# Pairing a minibinder with the strand edge of a DUF3010 protein

The edge of a β-strand poses a problem of competition with water. Its backbone amides and carbonyls can already hydrogen-bond to solvent, so a binder has to replace those bonds with good geometry while accommodating the charged and nonpolar side chains nearby. Here, a 68-residue minibinder faced such an edge on a DUF3010 domain-containing protein from Gammaproteobacteria.

Target sequence: MRVCGVEIKGDDAIISLVALENNLYDIPHLRVPKISLTKGAEAEHIQKFQFAIKKLVEDYKIDAIVIKERATKGKFSGGSQGFKMEAAIQLIDGLQVELVRSNIINEKLKKAQVTIDFRDTGLKQFQQNAFETAFTFFNP

Starting binder sequence: GEPVYLLVFEDDGRTRIEPIPASQSEAWARQARRRLGVEITPSFDENGDFSPETLEVFKRVALDIINQ

The predicted pose of the binder on its target:
């Protein structure tokens, strides 16, 4: 099972890939672990973003994408760019896409039987939330 | 609960992590004998992690399994 965790921040979808097969966790190190949505109102920007996600899914044979859900209310609620990125991902045909609230992610991390120290993953520090989001997929 | 040890290694531009419950350490040592011809008694460092010697052998076992 190959999972892509996503944290949307500003104009960027921050990516972490996590696979689990035969009790082995496999964490690819992407050269550029984020995909950005160009600013503006043009549909072309959204189409290019979605195409980049589809390419990632194809290249890494991703079975599911798990997105850390953005806040819809409050001081730090999500902006229009983030919701455009979420929608573009959710609309990809034949792909399992899940949105997960941060309190659920935190609860699952606390209850996980396997505890992985993020520092052991070799991922970049800004990928931590994306990694934790992907990891919760394997800890229902 | 049973302690779970993490075998952590990098290979082919990725990190691989195998959770190994303490009860499985001897099964991994048996696989080292069968697959690699290596005799090892699993040992741990001062922090409770697998010793470098154990890690190196178990990493070789994991890679052999993956490449089958």
């Amino acid at each position: 099972m190959r999972v892509c965790g996503v944290e949307i921040k500003g104009d960027d979808a921050i990516i972490s890939l996590v696979a689990l097969e035969n009790n082995l966790y496999d964490i690819p190190h992407l050269r550029v672990p984020k995909i950005s949505l160009t600013k503006g109102a043009e549909a072309e920007h959204i189409q290019k973003f979605q195409f980049a996600i589809k390419k990632l899914v194809e290249d890494y044979k991703i079975d599911a994408i798990v997105i850390k859900e953005r806040a819809t209310k409050g001081k730090f609620s999500g902006g229009s760019q983030g919701f455009k990125m979420e929608a573009a991902i959710q609309l990809i045909d034949g792909l399992q896409v899940e949105l997960v609230r941060s309190n659920i992610i935190n609860e699952k991390l606390k209850k996980a039987q396997v505890t992985i120290d993020f520092r052991d993953t070799g991922l970049k520090q800004f990928q931590q939330n994306a990694f934790e989001t992907a990891f919760t997929f394997f800890n229902p | 609960g049973e302690p779970v040890y993490l075998l952590v290694f990098e290979d082919d531009g990725r990190t691989r992590i195998e959770p190994i419950p303490a009860s499985q350490s001897e099964a991994w040592a048996r696989q080292a004998r069968r697959r690699l011809g290596v005799e090892i008694t699993p040992s741990f460092d001062e922090n409770g992690d697998f010793s470098p010697e154990t890690l190196e052998v178990f990493k070789r076992v994991a890679l052999d399994i993956i490449n089958q």

All structures and binding outcomes here were in silico predictions from a model of the interface, not measurements.

In the starting complex, the binder's second strand ran along the target from Asn23 to His29, and its side chains also reached target Val114, Ile116 and Thr121. Each variant was made from the best design so far, called the baseline, and compared with it. Edits were carried forward only where stated.

## The loop beside target His29

The first variant combined two binder edits, glycine 13 to leucine and alanine 62 to valine. Gly13, in the loop before the second strand, shared a backbone hydrogen bond with target His29, while Ala62, in the second helix, had no persistent target contact. The pair was predicted to be advantageous and entered the baseline. Leu13 kept the backbone bond and Val62 made no lasting contact, so the contacts neither explained the gain nor assigned it to one edit.

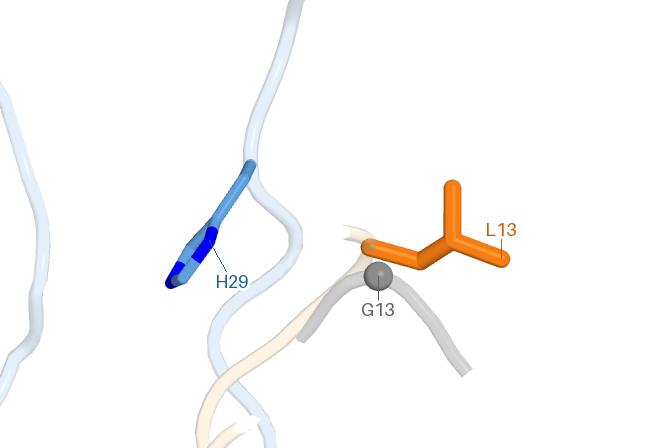
Glycine 13 to leucine beside target His29, with the old residue in gray, the new side chain in orange and the target in blue. Dashes in these pictures mark polar contacts in a single prediction; only those that persist from model to model count as bonds in the text.

Next came leucine 13 to tyrosine, at a residue whose only contact was that backbone bond to target His29. The edit was predicted to be tolerated, with no real change. Tyr13 made the same bond, and its ring apparently found nothing useful to rest against.

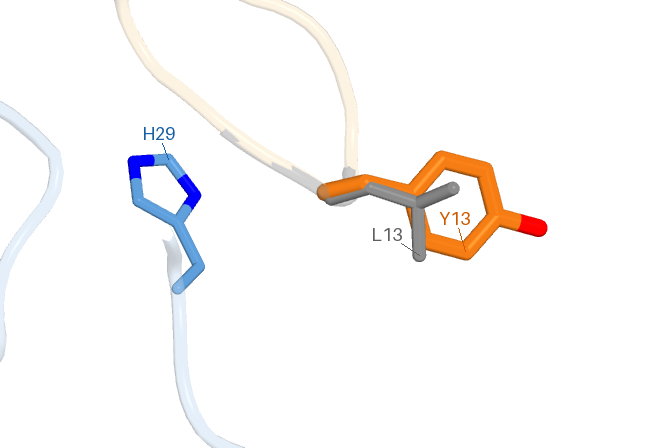
Leucine 13 to tyrosine, shown with target His29.

Leucine 13 to alanine shortened the same loop residue, which held target His29 through its backbone. This was predicted to be neutral, and Leu13 stayed. Ala13 preserved the bond, suggesting that leucine's extra carbons had contributed little.

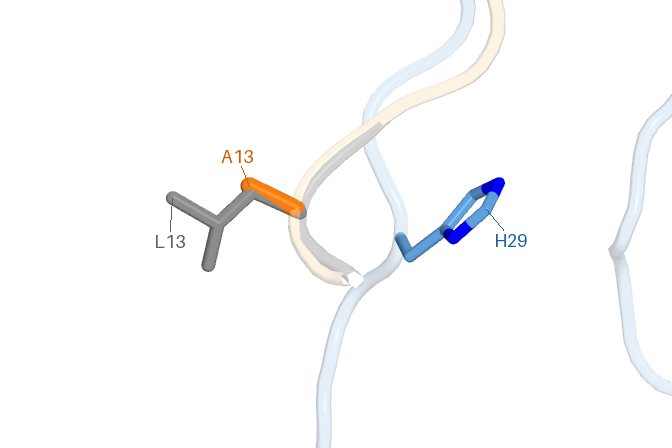
Leucine 13 to alanine, shown with target His29.

## The binder's strands along the target edge

Another variant paired leucine 6 to glutamine with threonine 15 to histidine. Leu6, on the first strand, only grazed target Thr115, Ile116, Asp117 and Asp120. Thr15, on the second, paired with the backbone of target Ile27, hydrogen-bonded to His29 through both backbone and side chain, and rested against Thr121 while bonding to its backbone. Together the edits were predicted to be severely damaging, and the binder could no longer be placed reliably. Histidine may have crowded the site, or glutamine may have weakened nonpolar packing, but this variant could not separate the two.

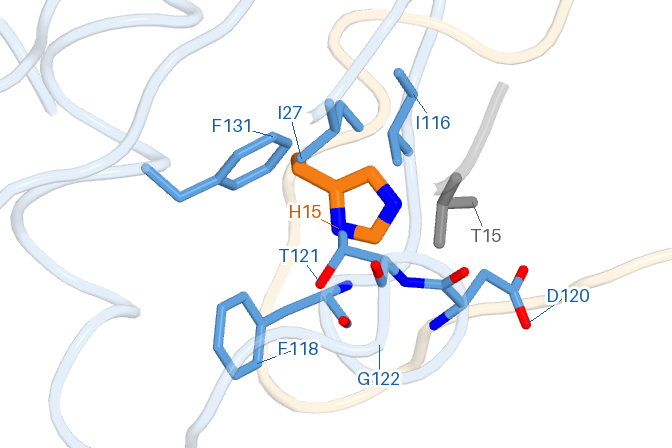
Threonine 15 to histidine, overlaid on the baseline pose among target residues including Ile27, Asp120 and Thr121.

Proline 19 to alanine altered the far end of the second strand, where Pro19 made a backbone hydrogen bond to target Asn23 and nestled against Asn23, Tyr25 and Val114. The substitution was predicted to be damaging. Ala19 bonded to the Asn23 backbone but packed only against Val114. Binder Glu18 traded its bond to Asn23 for contact with target Leu24, which binder Ile66 stopped touching. The proline ring probably both filled this patch and steadied the strand's end.

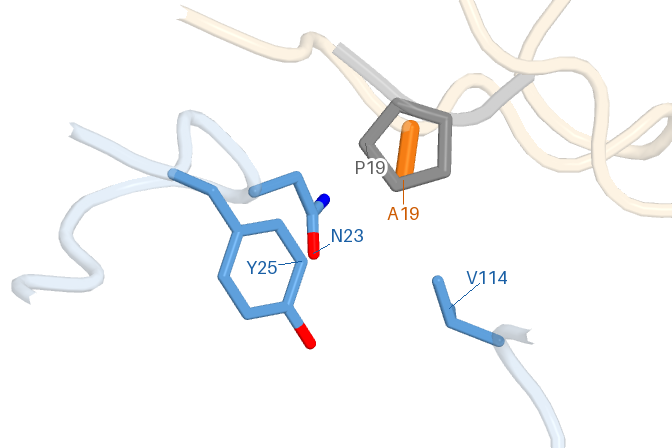
Proline 19 to alanine, with target Asn23, Tyr25 and Val114.

Arginine 14 to isoleucine replaced a second-strand residue that lay against target Asp26 and formed a salt bridge with it. The predicted damage was severe, and no dependable bound arrangement emerged. Isoleucine generally suits strands, but it cannot pair with a carboxylate, so loss of the charge partner was the likely cause.

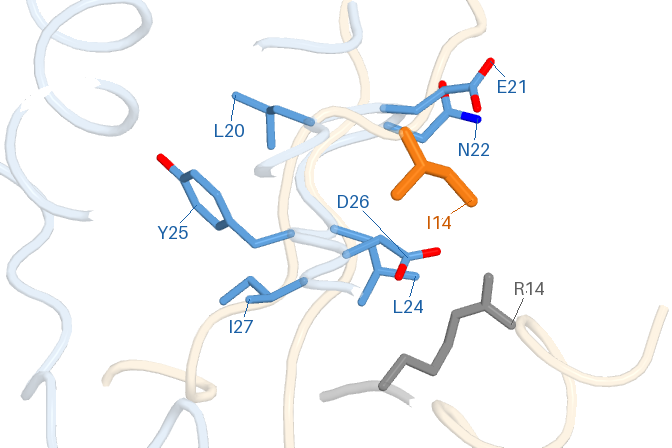
Arginine 14 to isoleucine, overlaid on the baseline pose near target residues including Leu24, Tyr25, Asp26 and Ile27.

Threonine 15 to isoleucine changed only the residue that linked target Ile27, His29 and Thr121. It was predicted to be highly damaging, leaving the binder's position uncertain. Both amino acids branch at the β-carbon, but isoleucine has an ethyl group in place of the hydroxyl. That would remove the side-chain hydrogen bonds and probably crowd their former partners.

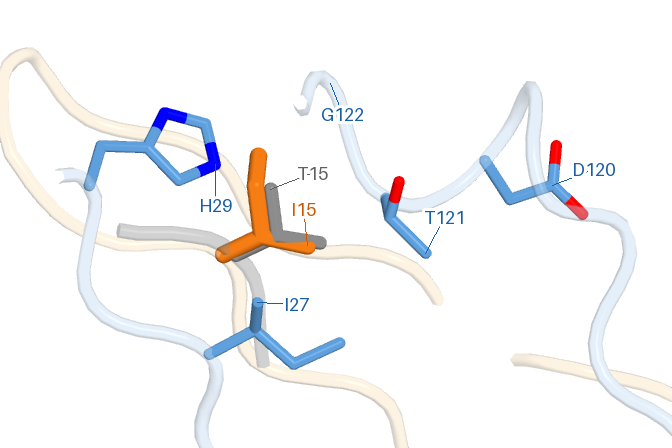
Threonine 15 to isoleucine, with target Ile27, His29, Asp120, Thr121 and Gly122.

## The first helix and the middle of the paired strand

Serine 25 to leucine fell in the binder's first helix, where the serine had no consistent contact with the target. This edit was predicted to be advantageous and joined Leu13 and Val62 in the baseline. Leu25 had no consistent contact either, so the interface offered no direct explanation. Leucine favors helices more than serine does and may have stabilized the binder's own fold.

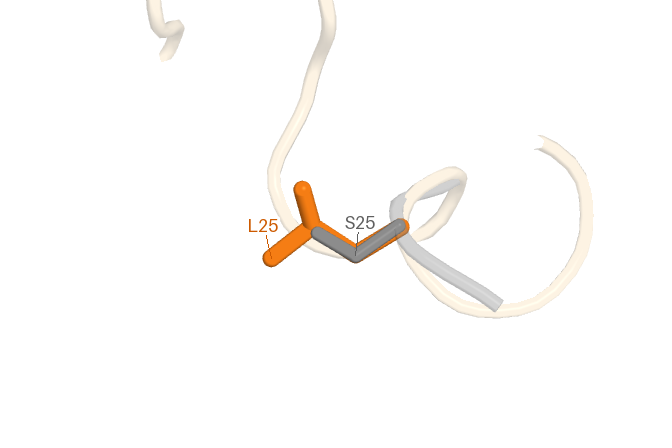
Serine 25 to leucine, with no target residue near enough to draw.

Isoleucine 17 to lysine changed a second-strand residue that paired with the backbone of target Tyr25 and leaned on target Ile116. The variant was predicted to be severely damaging. It gave no trustworthy complex from which to read contacts, but placing a charge against a nonpolar side chain would plausibly cost hydration and return little.

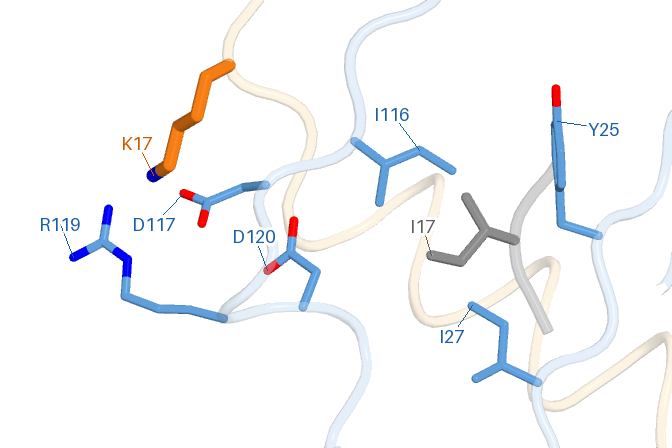
Isoleucine 17 to lysine, overlaid on the baseline pose near target residues including Tyr25, Ile27 and Ile116.

Threonine 15 to serine removed a methyl group from the residue bonded to target Ile27, His29 and Thr121. The edit was predicted to be tolerated, without a gain, so Thr15 stayed. Ser15 reproduced all of threonine's contacts, while binder Asp12 added a backbone hydrogen bond to His29 and binder Ile17 reached target Asp120. Set beside the isoleucine result, this suggested that a small side chain bearing a hydroxyl mattered more than β-branching.

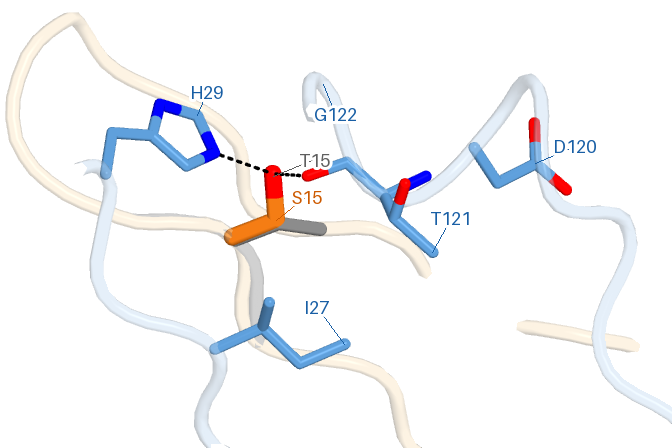
Threonine 15 to serine, with target Ile27, His29, Asp120, Thr121 and Gly122.

Arginine 14 to isoleucine was then made on the baseline containing Leu25, where Arg14 still touched target Asp26 and formed its salt bridge. Once more it was predicted to be highly damaging, with no reliable placement of the binder. Whatever the helix edit supplied, it apparently could not make up for the missing arginine.

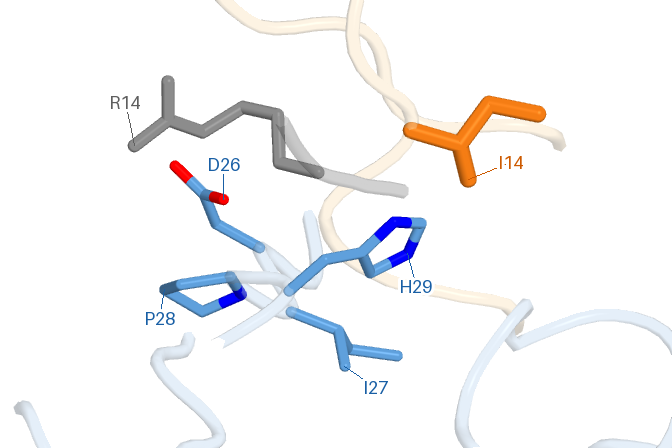
Arginine 14 to isoleucine, overlaid on the baseline pose beside target Asp26, Ile27, Pro28 and His29.

## Around target His29 and Thr121

Leucine 13 to isoleucine moved the side-chain branch in the loop residue whose backbone bonded to target His29. The effect was predicted to be neutral. Ile13 kept the bond, and binder Val62 now touched target Leu24, with no net benefit. Leucine, tyrosine, alanine and isoleucine had thus behaved alike, as might be expected where the contact ran through the backbone.

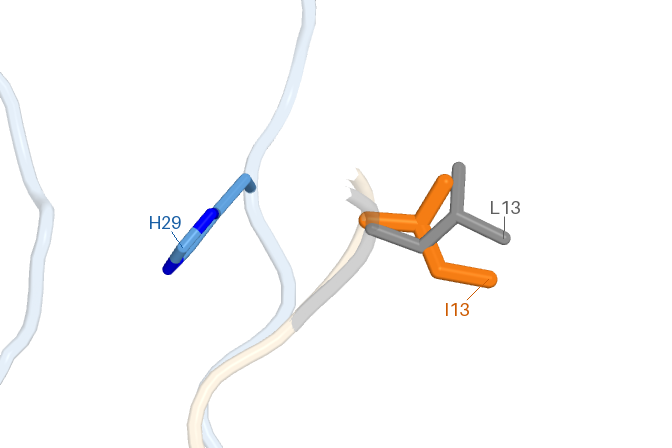
Leucine 13 to isoleucine, shown with target His29.

Threonine 15 to leucine replaced the residue that paired with target Ile27 and offered its hydroxyl to His29 and Thr121. Severe damage was predicted, and the bound arrangement became uncertain. Like isoleucine, leucine is larger than threonine and lacks a hydroxyl, which reinforced the inference that this site was both tight and polar.

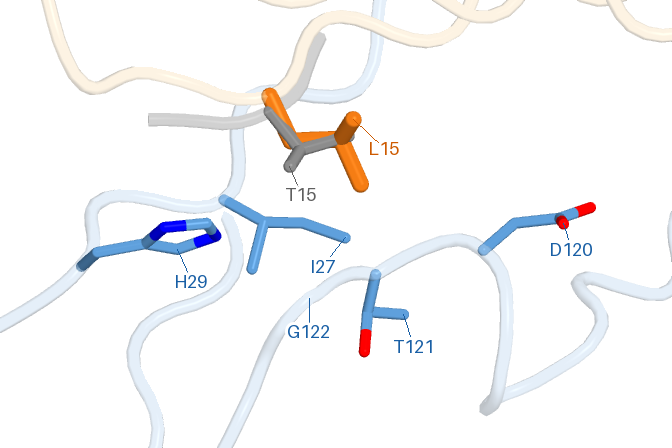
Threonine 15 to leucine, with target Ile27, His29, Asp120, Thr121 and Gly122.

Leucine 13 to glycine put the starting residue back where leucine had made only its backbone bond to target His29. The reversal was predicted to be advantageous, giving a baseline with Gly13, Leu25 and Val62. The bond persisted, binder Arg14 gained contact with target Pro28, and binder Val62 met target Leu24, although binder Arg16 no longer lay against target Asp26. Glycine can adopt backbone angles that strain other residues, so it may have relaxed the turn. The result also hinted that the first variant's gain had come from Val62, though that edit was never tried alone.

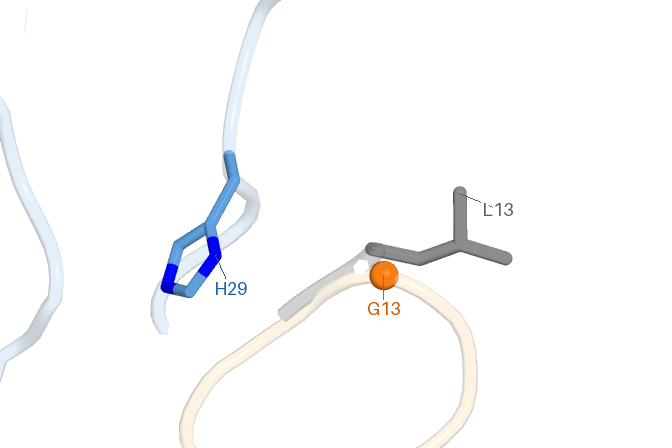
Leucine 13 to glycine, shown with target His29.

## The two ends of the paired strand

Valine 4 to isoleucine came together with glutamate 18 to alanine. Val4, on the first strand, had no regular target contact, whereas Glu18, on the second, hydrogen-bonded to target Asn23. The combination was predicted to be tolerated but no better, and it was not kept. Ile4 reached target Gln113, while Ala18 only brushed Asn23 and Leu24. New packing may have offset the lost bond, or both changes may have mattered little.

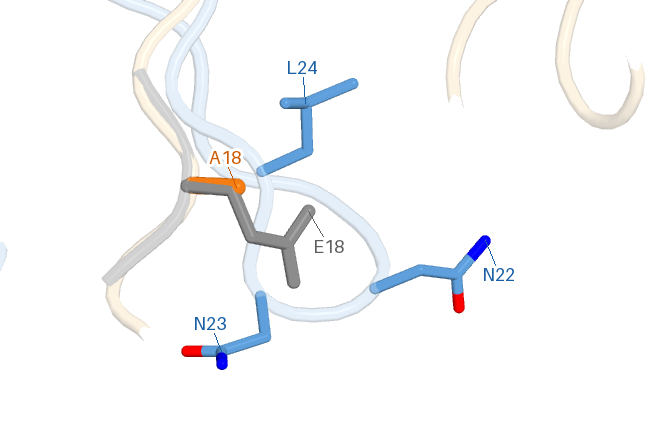
Glutamate 18 to alanine, with target Asn22, Asn23 and Leu24.

Glutamate 18 to aspartate shortened the side chain that bonded to target Asn23 while preserving its charge. This was predicted to be damaging. Asp18 lost the bond and sat against target Leu24 instead. Since alanine had also lacked the bond, albeit alongside a second edit, the cost may have come partly from holding a carboxylate near a nonpolar residue, or from aspartate's poor fit to strands.

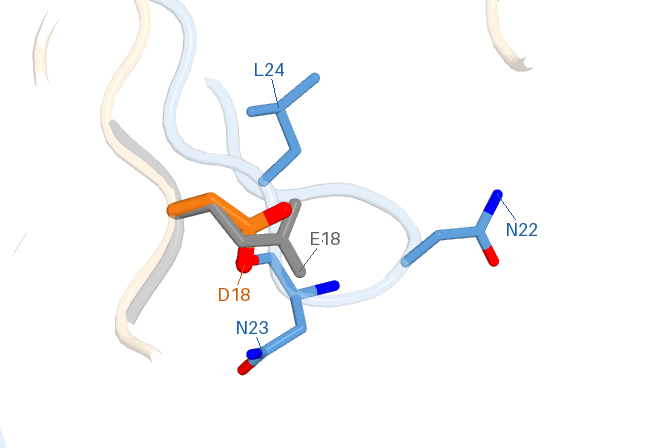
Glutamate 18 to aspartate, with target Asn22, Asn23 and Leu24.

At the strand's other end, glycine 13 to threonine added a branched, polar side chain to the loop residue bonded to the backbone of target His29. Damage was predicted, and Gly13 stayed. Thr13 kept the bond, but binder Arg14 and Val62 lost their respective contacts with target Pro28 and Leu24, and binder Arg16 returned to target Asp26. This reversed the shifts seen on restoring glycine, supporting the idea that the turn fitted best without a side chain.

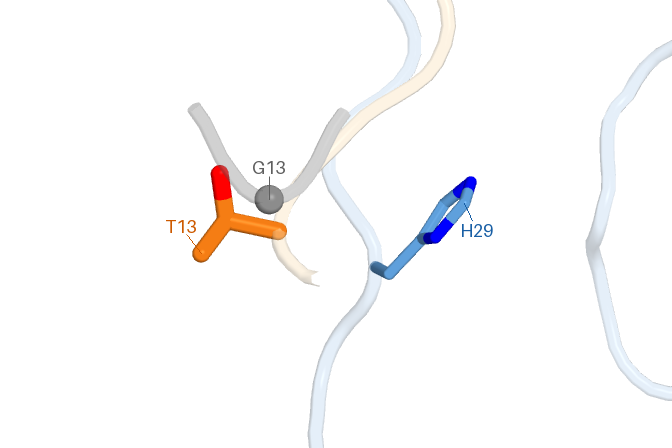
Glycine 13 to threonine, shown with target His29.

## The interface as a whole

The best design was the baseline obtained by restoring Gly13. It differed from the start only by serine 25 to leucine and alanine 62 to valine, yet its predicted binding was far better, and its interface was modelled with confidence.

Final binder sequence: GEPVYLLVFEDDGRTRIEPIPASQLEAWARQARRRLGVEITPSFDENGDFSPETLEVFKRVVLDIINQ

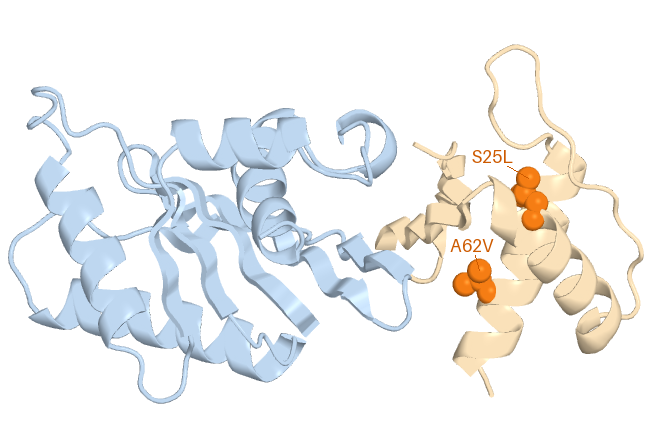
The final complex, with the target in pale blue, the binder in pale orange and the side chains that differ from the start as orange spheres.

For this target, the predictions favored a binder strand and adjoining loop whose backbone bonded to target Asn23, Tyr25, Ile27 and His29. Binder positions 14, 15, 17 and 19 appeared to carry the interface. The preferred side chains were arginine at 14 to pair with target Asp26, threonine or serine at 15 to link His29 and Thr121, nonpolar isoleucine at 17 against Ile116, and proline at 19 against Tyr25 and Val114. Around them, the predictions favored glycine in the turn at 13, glutamate over aspartate at 18, and leucine at 25 away from the interface, with valine at 62 resting on target Leu24 in the best design.

The changes to avoid, according to the same predictions, were a bulky nonpolar residue at 15, loss of the arginine at 14 and a charged lysine at 17. Smaller penalties were expected for trimming Pro19 to alanine, shortening Glu18 to aspartate or adding a side chain at 13.